# Fitting a nanobody to a receiver domain from Lentisphaera

A phenylalanine in a glycine-containing loop is the landmark of this site on the target, a response regulator receiver domain from Lentisphaera. Around it lie helices bearing a second phenylalanine, several aliphatic side chains and some glutamates.

Target sequence: MEVSNKNILVIDDNPVVLEILKDCLNKEGYTVKTADDGLEAVNLVEDFVPAGIITDIVMPNMEGLETITKMRQLFPEVKIIAITGKIYSSGFDNLETAKVFGADATVRKPFSCKDVIDELDKLLI

Starting nanobody (VHH): QVQLVESGGGLVQAGGSLRLSCAASGSSFIFNAMGWYRQAPGKQRDFLAVIISDGRTGYADSVKGRFTISRDNAKNTAYLQMNSLKVEDTAVYYCAALLFGRGTTRYWGQGTQVTVSS

A model of the two together, with the target as the first chain:
């Protein structure tokens, strides 16, 4: 059986988060591209078909909920992990909102690379 | 300018029901999401429910089965039906809306008081 797609797109406005996630996902055998907001991400996927997307919700320009909406339209079968705020978030950056918009899983801040890898492995089986 | 106006709050006995409305004025847009939140004295604002433009909904565990969110896209209005109310539901209830476009815009209402007496 041929494994056809291990492409992961990571979207976060924090460059340290992008660097850490890219490094640890690369070590797990994924091909990783990064974007610092949803606008960059939408342009990037014209030439990069993701199997999984990991996106923060609160970002400048195009926020993660809008990004999830657009990516689900473009890639109906893509696996999306939303990075959400703490339980006490008073905005749209909560677990239920991310799922309603089309996220397949959520990872709550603060998180580790292992938290993300564990969710991604479950979704891409 | 876009304003969200909550209505339907008030005093109700435990076990009773209330229906909150959130009407948007100053906008011709259909919001991508509308949601309800509440804040009790001395506590942080809590998420209750969200509904997106195609009608899909999500709820906080604390209100699942008792609260129902709905929306009327033609009126740009969201509703929160609250049944089996408890004293612990006493709070200021806020409506929020989310609009996509050239960036994501968030709007908040001023809040409406709900008081549940025993």
């Amino acid at each position: 059986m041929e494994v056809s797609n291990k492409n992961i797109l990571v979207i976060d406005d924090n460059p340290v988060v992008l660097e850490i996630l890219k490094d640890c996902l690369n070590k797990e055998g994924y091909t990783v591209k990064t974007a610092d907001d949803g606008l960059e991400a939408v342009n990037l996927v014209e030439d990069f078909v993701p199997a999984g997307i990991i996106t923060d919700i609160v970002m400048p320009n195009m926020e993660g909920l809008e990004t999830i909406t657009k990516m689900r339209q473009l890639f109906p079968e893509v696996k999306i992990i939303a990075i959400t705020g703490k339980i006490y978030s008073s905005g749209f950056d909560n677990l239920e909102t991310a799922k309603v918009f089309g996220a397949d899983a959520t990872v709550r801040k603060p998180f580790s690379c292992k938290d993300v890898i564990d969710e991604l492995d479950k979704l891409l089986i | 300018q876009v304003q969200l106006v909550e209505s339907g709050g008030g005093l109700v006995q435990a076990g009773g029901s209330l229906r909150l409305s959130c009407a948007a004025s100053g906008s011709s847009f259909i919001f991508n999401a509308m949601g309800w939140y509440r804040q009790a004295p001395g506590k942080q604002r809590d998420f209750l429910a969200v509904i997106i433009s195609d009608g899909r909904t999500g709820y906080a565990d604390s209100v699942k089965g008792r609260f129902t969110i709905s929306r009327d896209n033609a009126k740009n209005t969201a509703y929160l039906q609250m049944n089996s109310l408890k004293v612990e539901d006493t709070a200021v209830y806020y409506c929020a809306a989310l609009l996509f476009g050239r960036g994501t815009t968030r709007y908040w209402g001023q809040g409406t008081q709900v008081t549940v007496s025993s």

Every structure and binding outcome here comes from computational prediction, and none has been measured. Numbering is sequential along each chain and follows no antibody scheme.

The landmark is the target's Phe92, and its aromatic neighbour is Phe101. Each variant is made from, and compared with, the best design so far, called the template.

## 1. A33D

Does A33D leave binding intact?

Prediction: No, it severely impairs binding. The binder's Ala33, in CDR1, rests against the target's Phe92 and Phe101, whereas the aspartate variant has no reliable pose. A carboxylate probably loses its water here without finding a polar partner. Ala33 stays.

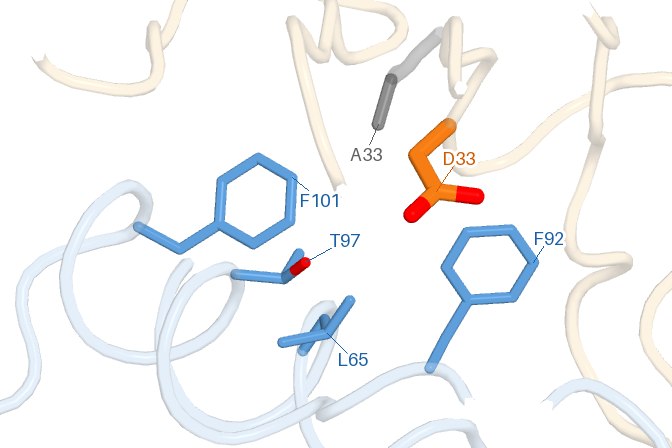
A33D beside the target's Leu65, Phe92, Thr97 and Phe101, with the old side chain gray, the new one orange and target residues blue. Dashes in these pictures mark polar contacts in a single prediction; the text goes by what most predictions agree on, which may be fewer bonds.

## 2. L98Q/F100W/G101S

Suppose L98Q/F100W/G101S were introduced into CDR3. What would happen to binding?

Prediction: It would probably weaken drastically. In the template, Leu98 meets both target phenylalanines, Phe100 lies against the target's Leu65, Glu66 and Phe101, and Gly101 only grazes that glutamate. The variant cannot be placed confidently. Added polarity or bulk could disturb this hydrophobic packing, but no single substitution can be blamed. None is kept.

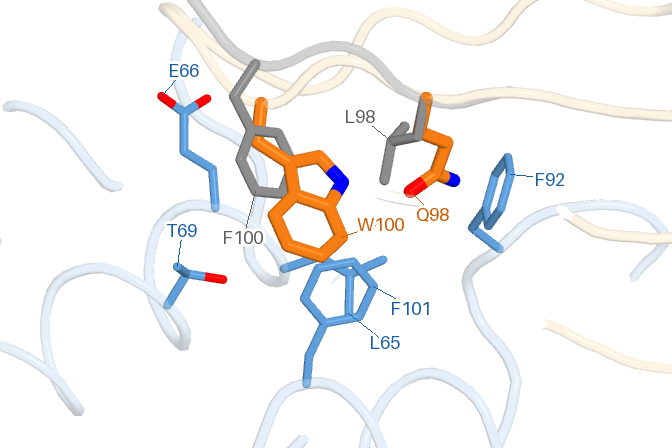
F100W and L98Q laid onto the template's pose, near the target's Leu65, Glu66, Phe92 and Phe101.

## 3. Y59P

Is Y59P an improvement or a regression over the template?

Prediction: An improvement. Tyrosine and proline at this CDR2 position both just brush the target's Glu96, and the binder's Val50 loses its packing on the target's Val100. These contacts do not explain the gain, though proline might favourably restrict the backbone. This variant becomes the template.

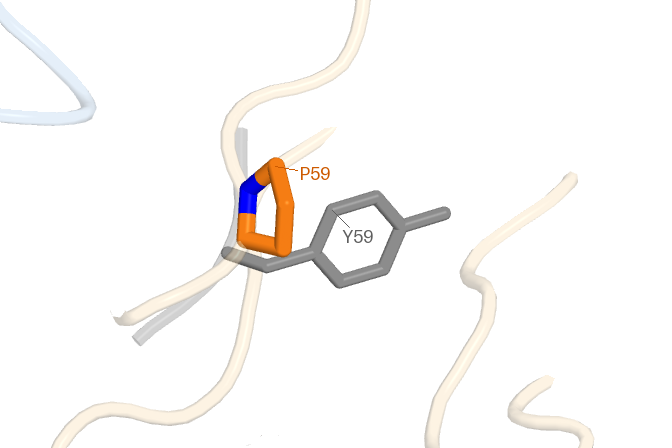
Y59P, with no target residue close enough to be drawn.

## 4. G58I/A96E/L98F

Does G58I/A96E/L98F leave binding intact?

Prediction: No, binding suffers badly, and no convincing pose emerges. The template's Gly58 in CDR2 skims the target's Glu96 and Val100, while Ala96 and Leu98 in CDR3 both pack against the target's Phe92. A charge beside that ring is a plausible problem, but so is the extra bulk at the other positions. The template stands.

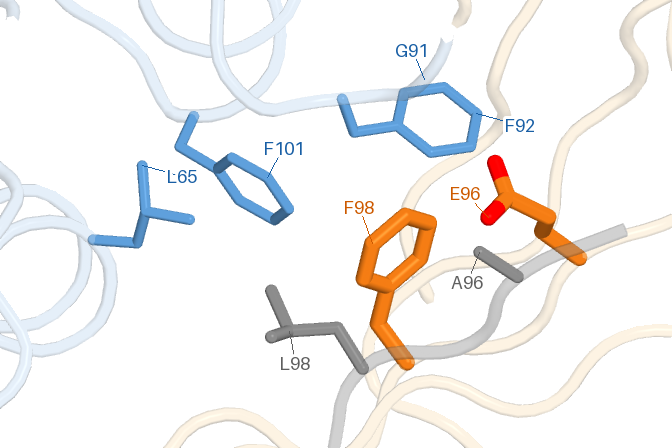
L98F and A96E near the target's Leu65, Gly91, Phe92 and Phe101.

## 5. R106Q

Suppose CDR3 carried R106Q. How would binding respond?

Prediction: Probably with little change at all. The binder's Arg106 forms a salt bridge with the target's Glu63, whereas glutamine leans on the target's Phe92. Either the new packing compensates or the salt bridge contributes little. The template keeps arginine.

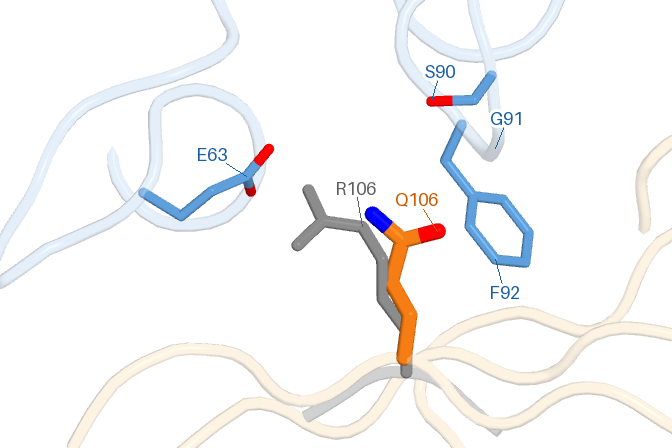
R106Q with the target's Glu63, Ser90, Gly91 and Phe92.

## 6. T57A

In terms of binding, is T57A a step forward or back?

Prediction: Neither; it performs on par. Both side chains at this CDR2 position have only glancing contact with the target's Val100, so the threonine hydroxyl seems dispensable. The binder's Val50 regains its packing on that valine without evident benefit. Thr57 remains.

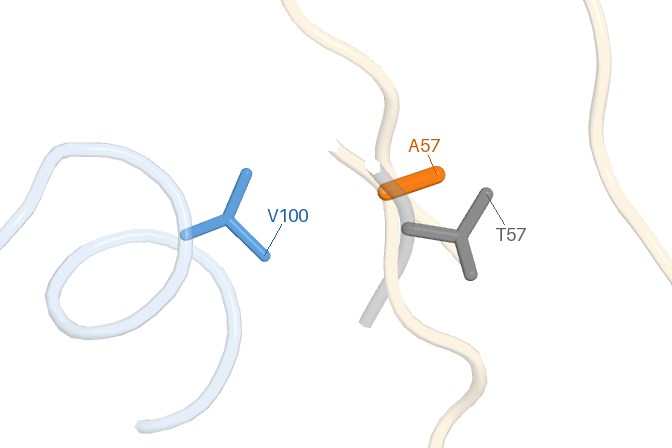
T57A beside the target's Val100.

## 7. G101K

Does binding survive G101K?

Prediction: Yes, essentially untouched. The binder's Gly101 in CDR3 hardly reaches the target's Glu66, and lysine makes no lasting contact with the target. A positive charge near an acidic surface evidently does not guarantee a salt bridge. The substitution is not carried forward.

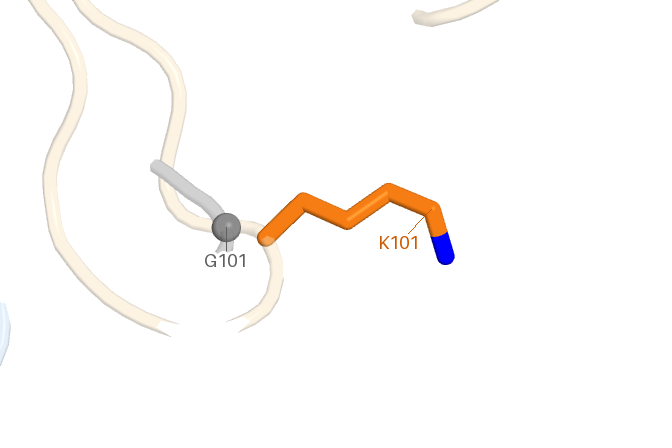
G101K, with no target residue within drawing range.

## 8. I52L

Suppose I52L were introduced into CDR2. What would happen to binding?

Prediction: It would probably weaken sharply. The binder's Ile52 fits against the target's Val100 and Phe101, but the leucine variant finds no dependable pose. The two side chains are isomers, so branching shape appears to matter beyond hydrophobicity. Ile52 stays.

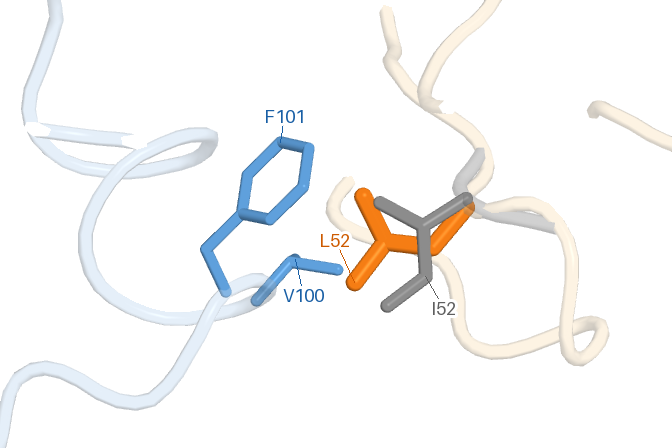
I52L laid onto the template's pose, beside the target's Val100 and Phe101.

## 9. F29R/F31L/R106Q

Is F29R/F31L/R106Q an improvement or a regression?

Prediction: An improvement. Neither CDR1 position touches the target steadily, before or after. In CDR3, Gln106 trades the salt bridge to the target's Glu63 for packing on its Met62 and Phe92, and the binder's Leu98 also reaches Met62.

R106Q alone makes little difference, so the CDR1 substitutions probably contribute indirectly, on their own or together with glutamine. All three enter the new template.

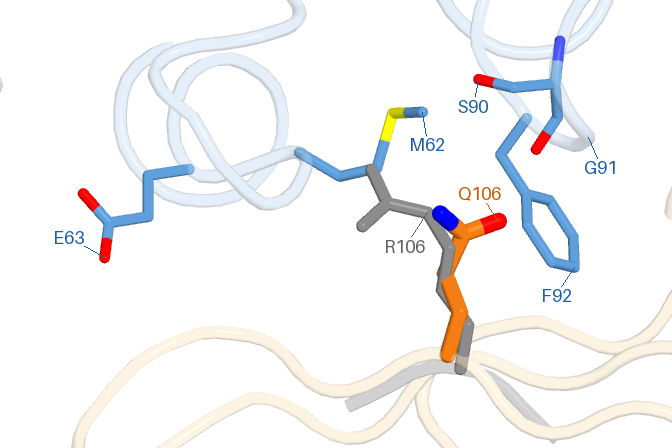
R106Q among the target's Met62, Glu63, Ser90, Gly91 and Phe92.

## 10. G58F/A96V/G101V

Does G58F/A96V/G101V leave binding intact?

Prediction: No, it greatly impairs binding, leaving the pose uncertain. The template's Ala96 packs on the target's Phe92, its Gly58 lies lightly against the target's Glu96 and Val100, and its Gly101 grazes the target's Glu66. Crowding at binder positions 58 or 96 seems likelier than at 101, which tolerates lysine, though the effects are not separated. All three are dropped.

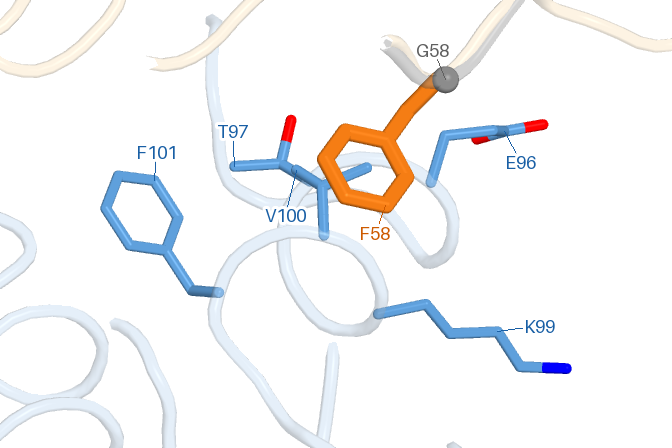
G58F laid onto the template's pose, near the target's Glu96, Thr97, Lys99 and Val100.

## 11. R56N/P59Y/T104I

Suppose the binder carried R56N/P59Y/T104I. What would become of binding?

Prediction: It would probably weaken a great deal. In CDR2, positions 56 and 59 keep their faint contacts with the target's Val100 and Glu96, respectively. In CDR3, Thr104 packs on the target's Met62, and isoleucine extends to Asn61 and Glu63 as well.

Broader contact therefore need not mean a better design. Undoing the favourable proline may explain part of the loss, but it is not isolated here. The template is unchanged.

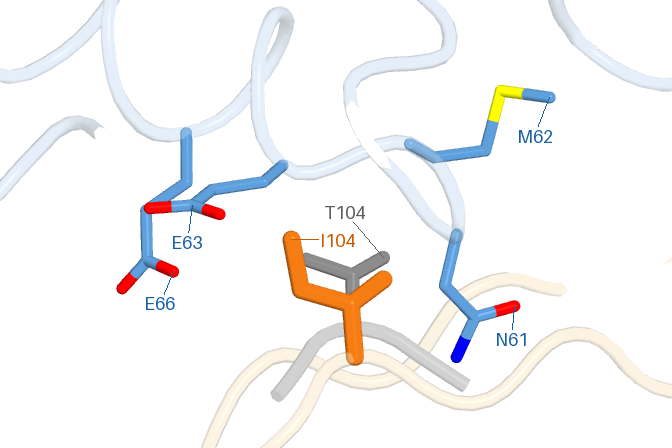
T104I with the target's Asn61, Met62, Glu63 and Glu66.

## 12. A33F

Is A33F better or worse than the template for binding?

Prediction: Far worse. The binder's Ala33 nestles against the target's Phe92 and Phe101, and with a ring in its place the complex cannot be modelled confidently. Since aspartate also fares poorly, this CDR1 position seems to need a side chain that is both small and nonpolar. Alanine stays.

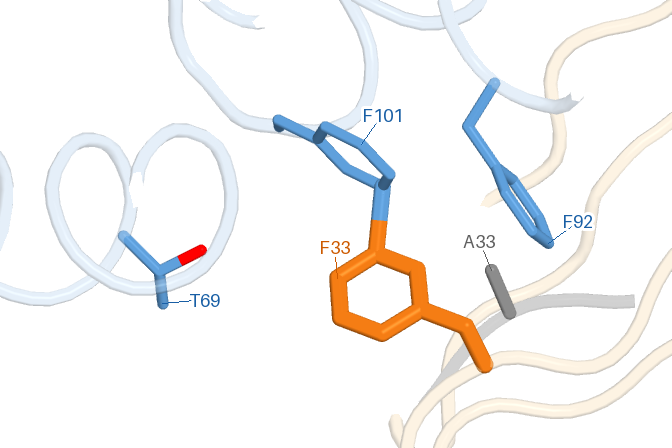
A33F near the target's Thr69, Phe92 and Phe101.

## 13. G58R/A97F/L98F

Does G58R/A97F/L98F preserve binding?

Prediction: No, it does heavy damage, and no reliable pose remains. The template's Gly58 skirts the target's Glu96 and Val100, its Ala97 brushes the target's Phe92, and its Leu98 packs on that ring and the target's Met62. Every substitution adds bulk, so crowding is a reasonable guess. None is retained.

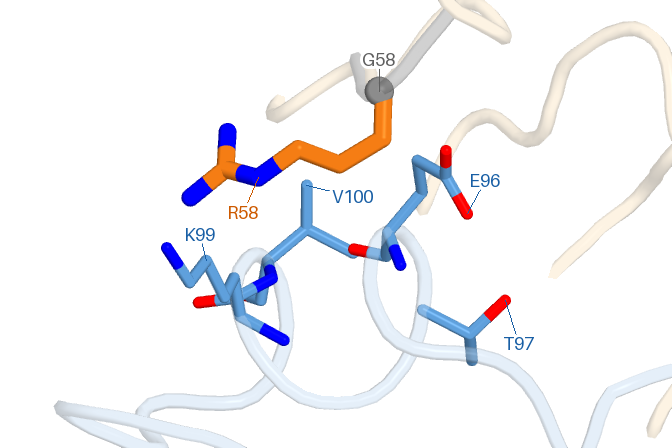
G58R laid onto the template's pose, near the target's Glu96, Thr97, Lys99 and Val100.

## 14. R29F/P59Y/Q106S

Suppose R29F/P59Y/Q106S were introduced. What would happen to binding?

Prediction: It would probably weaken. Binder position 29 still lacks steady contact, and position 59 still only brushes the target's Glu96. Ser106 loses glutamine's packing on the target's Met62 and Phe92, while the binder's Arg56 gains a hydrogen bond to the backbone of the target's Val100. The shorter serine, the lost proline or the CDR1 reversion could each contribute. The template stands.

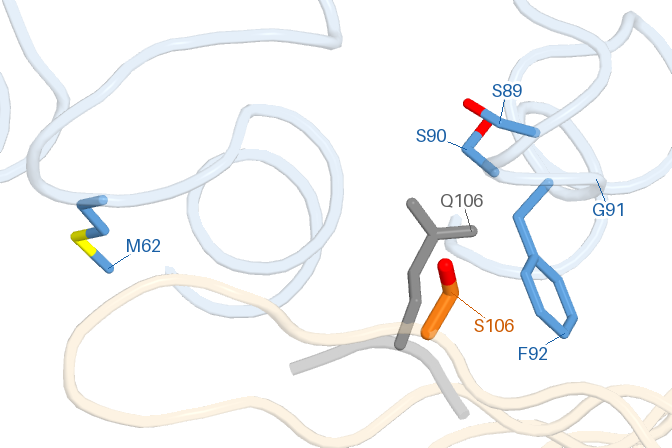
Q106S with the target's Met62, Ser90, Gly91 and Phe92.

## 15. V50N

Is V50N an improvement or a regression?

Prediction: A large regression. The binder's Val50 in CDR2 sits against the target's Phe92 and Thr97, whereas the asparagine variant has no trustworthy pose. Although similar in size, asparagine probably buries an amide without adequate hydrogen-bond partners. Val50 stays.

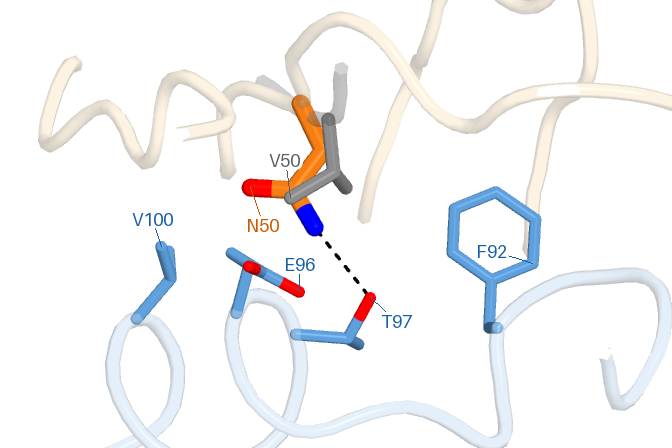
V50N among the target's Phe92, Glu96, Thr97 and Val100.

## 16. F100Y

Does F100Y leave binding intact?

Prediction: No, it strongly impairs binding. The binder's Phe100 in CDR3 packs on the target's Leu65, Glu66 and Phe101. Tyrosine keeps Glu66 and hydrogen-bonds to its backbone, but loses the other two. The binder's Arg56 also gains a bond to the backbone of the target's Val100. These polar gains apparently cannot repay the lost hydrophobic packing, and phenylalanine stays.

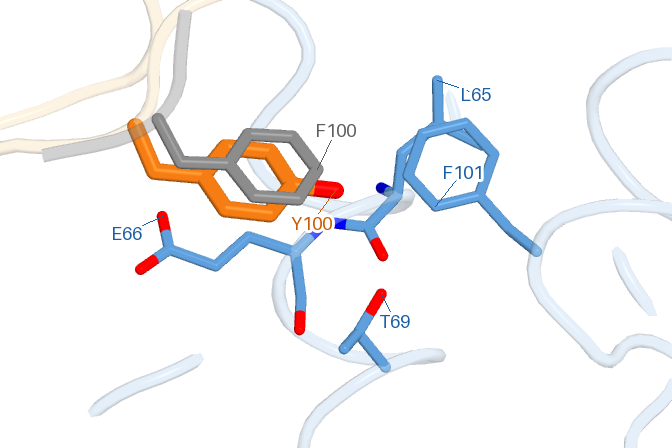
F100Y beside the target's Leu65, Glu66, Thr69 and Phe101.

## 17. L98F

Suppose L98F were introduced alone. How would binding change?

Prediction: It would probably weaken. Phenylalanine at this CDR3 position keeps leucine's contact with the target's Phe92 but exchanges Met62 for Leu65 and Phe101. The binder's framework Trp108 loses its packing on the target's Gly91, while its Arg56 gains a hydrogen bond to the backbone of the target's Val100.

The larger ring may nudge the binder out of position. The loss is milder than with G58R/A97F/L98F, suggesting further harm from the other substitutions there. Leu98 remains.

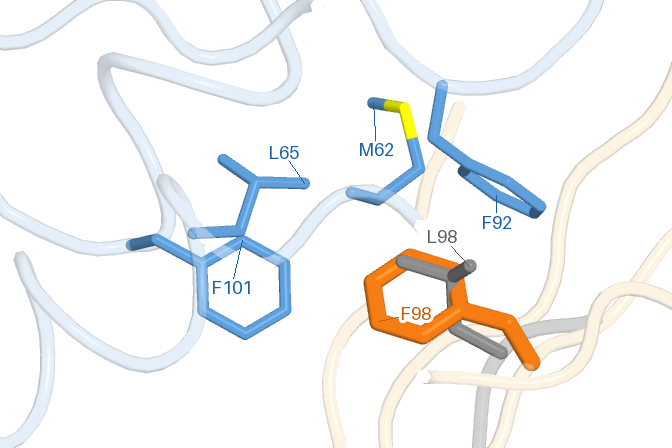
L98F with the target's Met62, Leu65, Phe92 and Phe101.

## 18. T57P

Is T57P a gain or a loss for binding?

Prediction: Neither; it matches the template. Like threonine and alanine, proline only skims the target's Val100, so this CDR2 position appears permissive. Thr57 is retained.

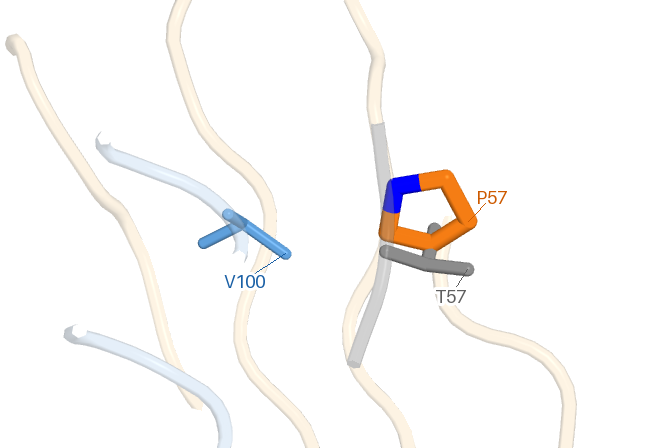
T57P beside the target's Val100.

## The resulting design

The best design is variant 9, which differs from the start by F29R/F31L/Y59P/R106Q. It is predicted to bind far better than the starting nanobody, with moderate confidence in the modelled interface.

Final sequence: QVQLVESGGGLVQAGGSLRLSCAASGSSRILNAMGWYRQAPGKQRDFLAVIISDGRTGPADSVKGRFTISRDNAKNTAYLQMNSLKVEDTAVYYCAALLFGRGTTQYWGQGTQVTVSS

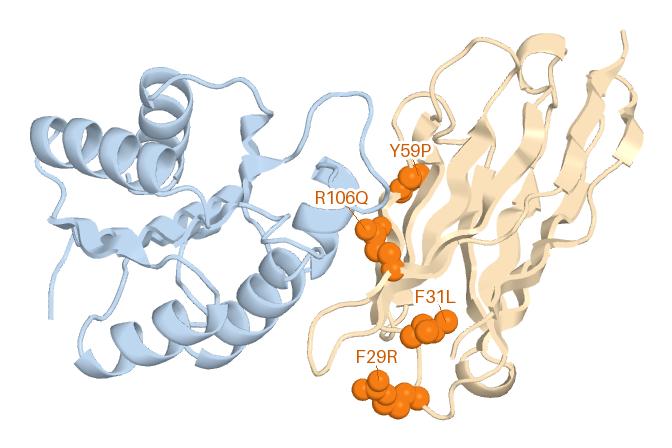
The whole final complex, with the target pale blue, the binder pale orange and the side chains that differ from the start as orange spheres.

## What this target wants from a binder

The predictions favour a close, mostly nonpolar fit around the target's Phe92 and Phe101. On the binder, that means small Ala33, branched Val50 and Ile52, aliphatic Leu98, and a ring without a hydroxyl at Phe100. Ala96 and Gly58 look safest left small, although they change only alongside other positions.

The framework completes the modelled interface. The binder's Tyr37 hydrogen-bonds to the backbone of the target's Gly91, and its Trp108 packs on the same glycine. Its Gln44 meets the target's Tyr88, and its Phe47 meets the target's Asn94 and Glu96. These framework positions remain untested.

Toward the edges, the predictions favour the binder's Pro59, and Arg29, Leu31 and Gln106 as a group. The salt bridge to the target's Glu63 appears optional, and binder positions 57 and 101 tolerate the single substitutions tried. The changes the predictions most disfavour bring charge, polar groups, extra bulk or different branching against the target's two phenylalanines.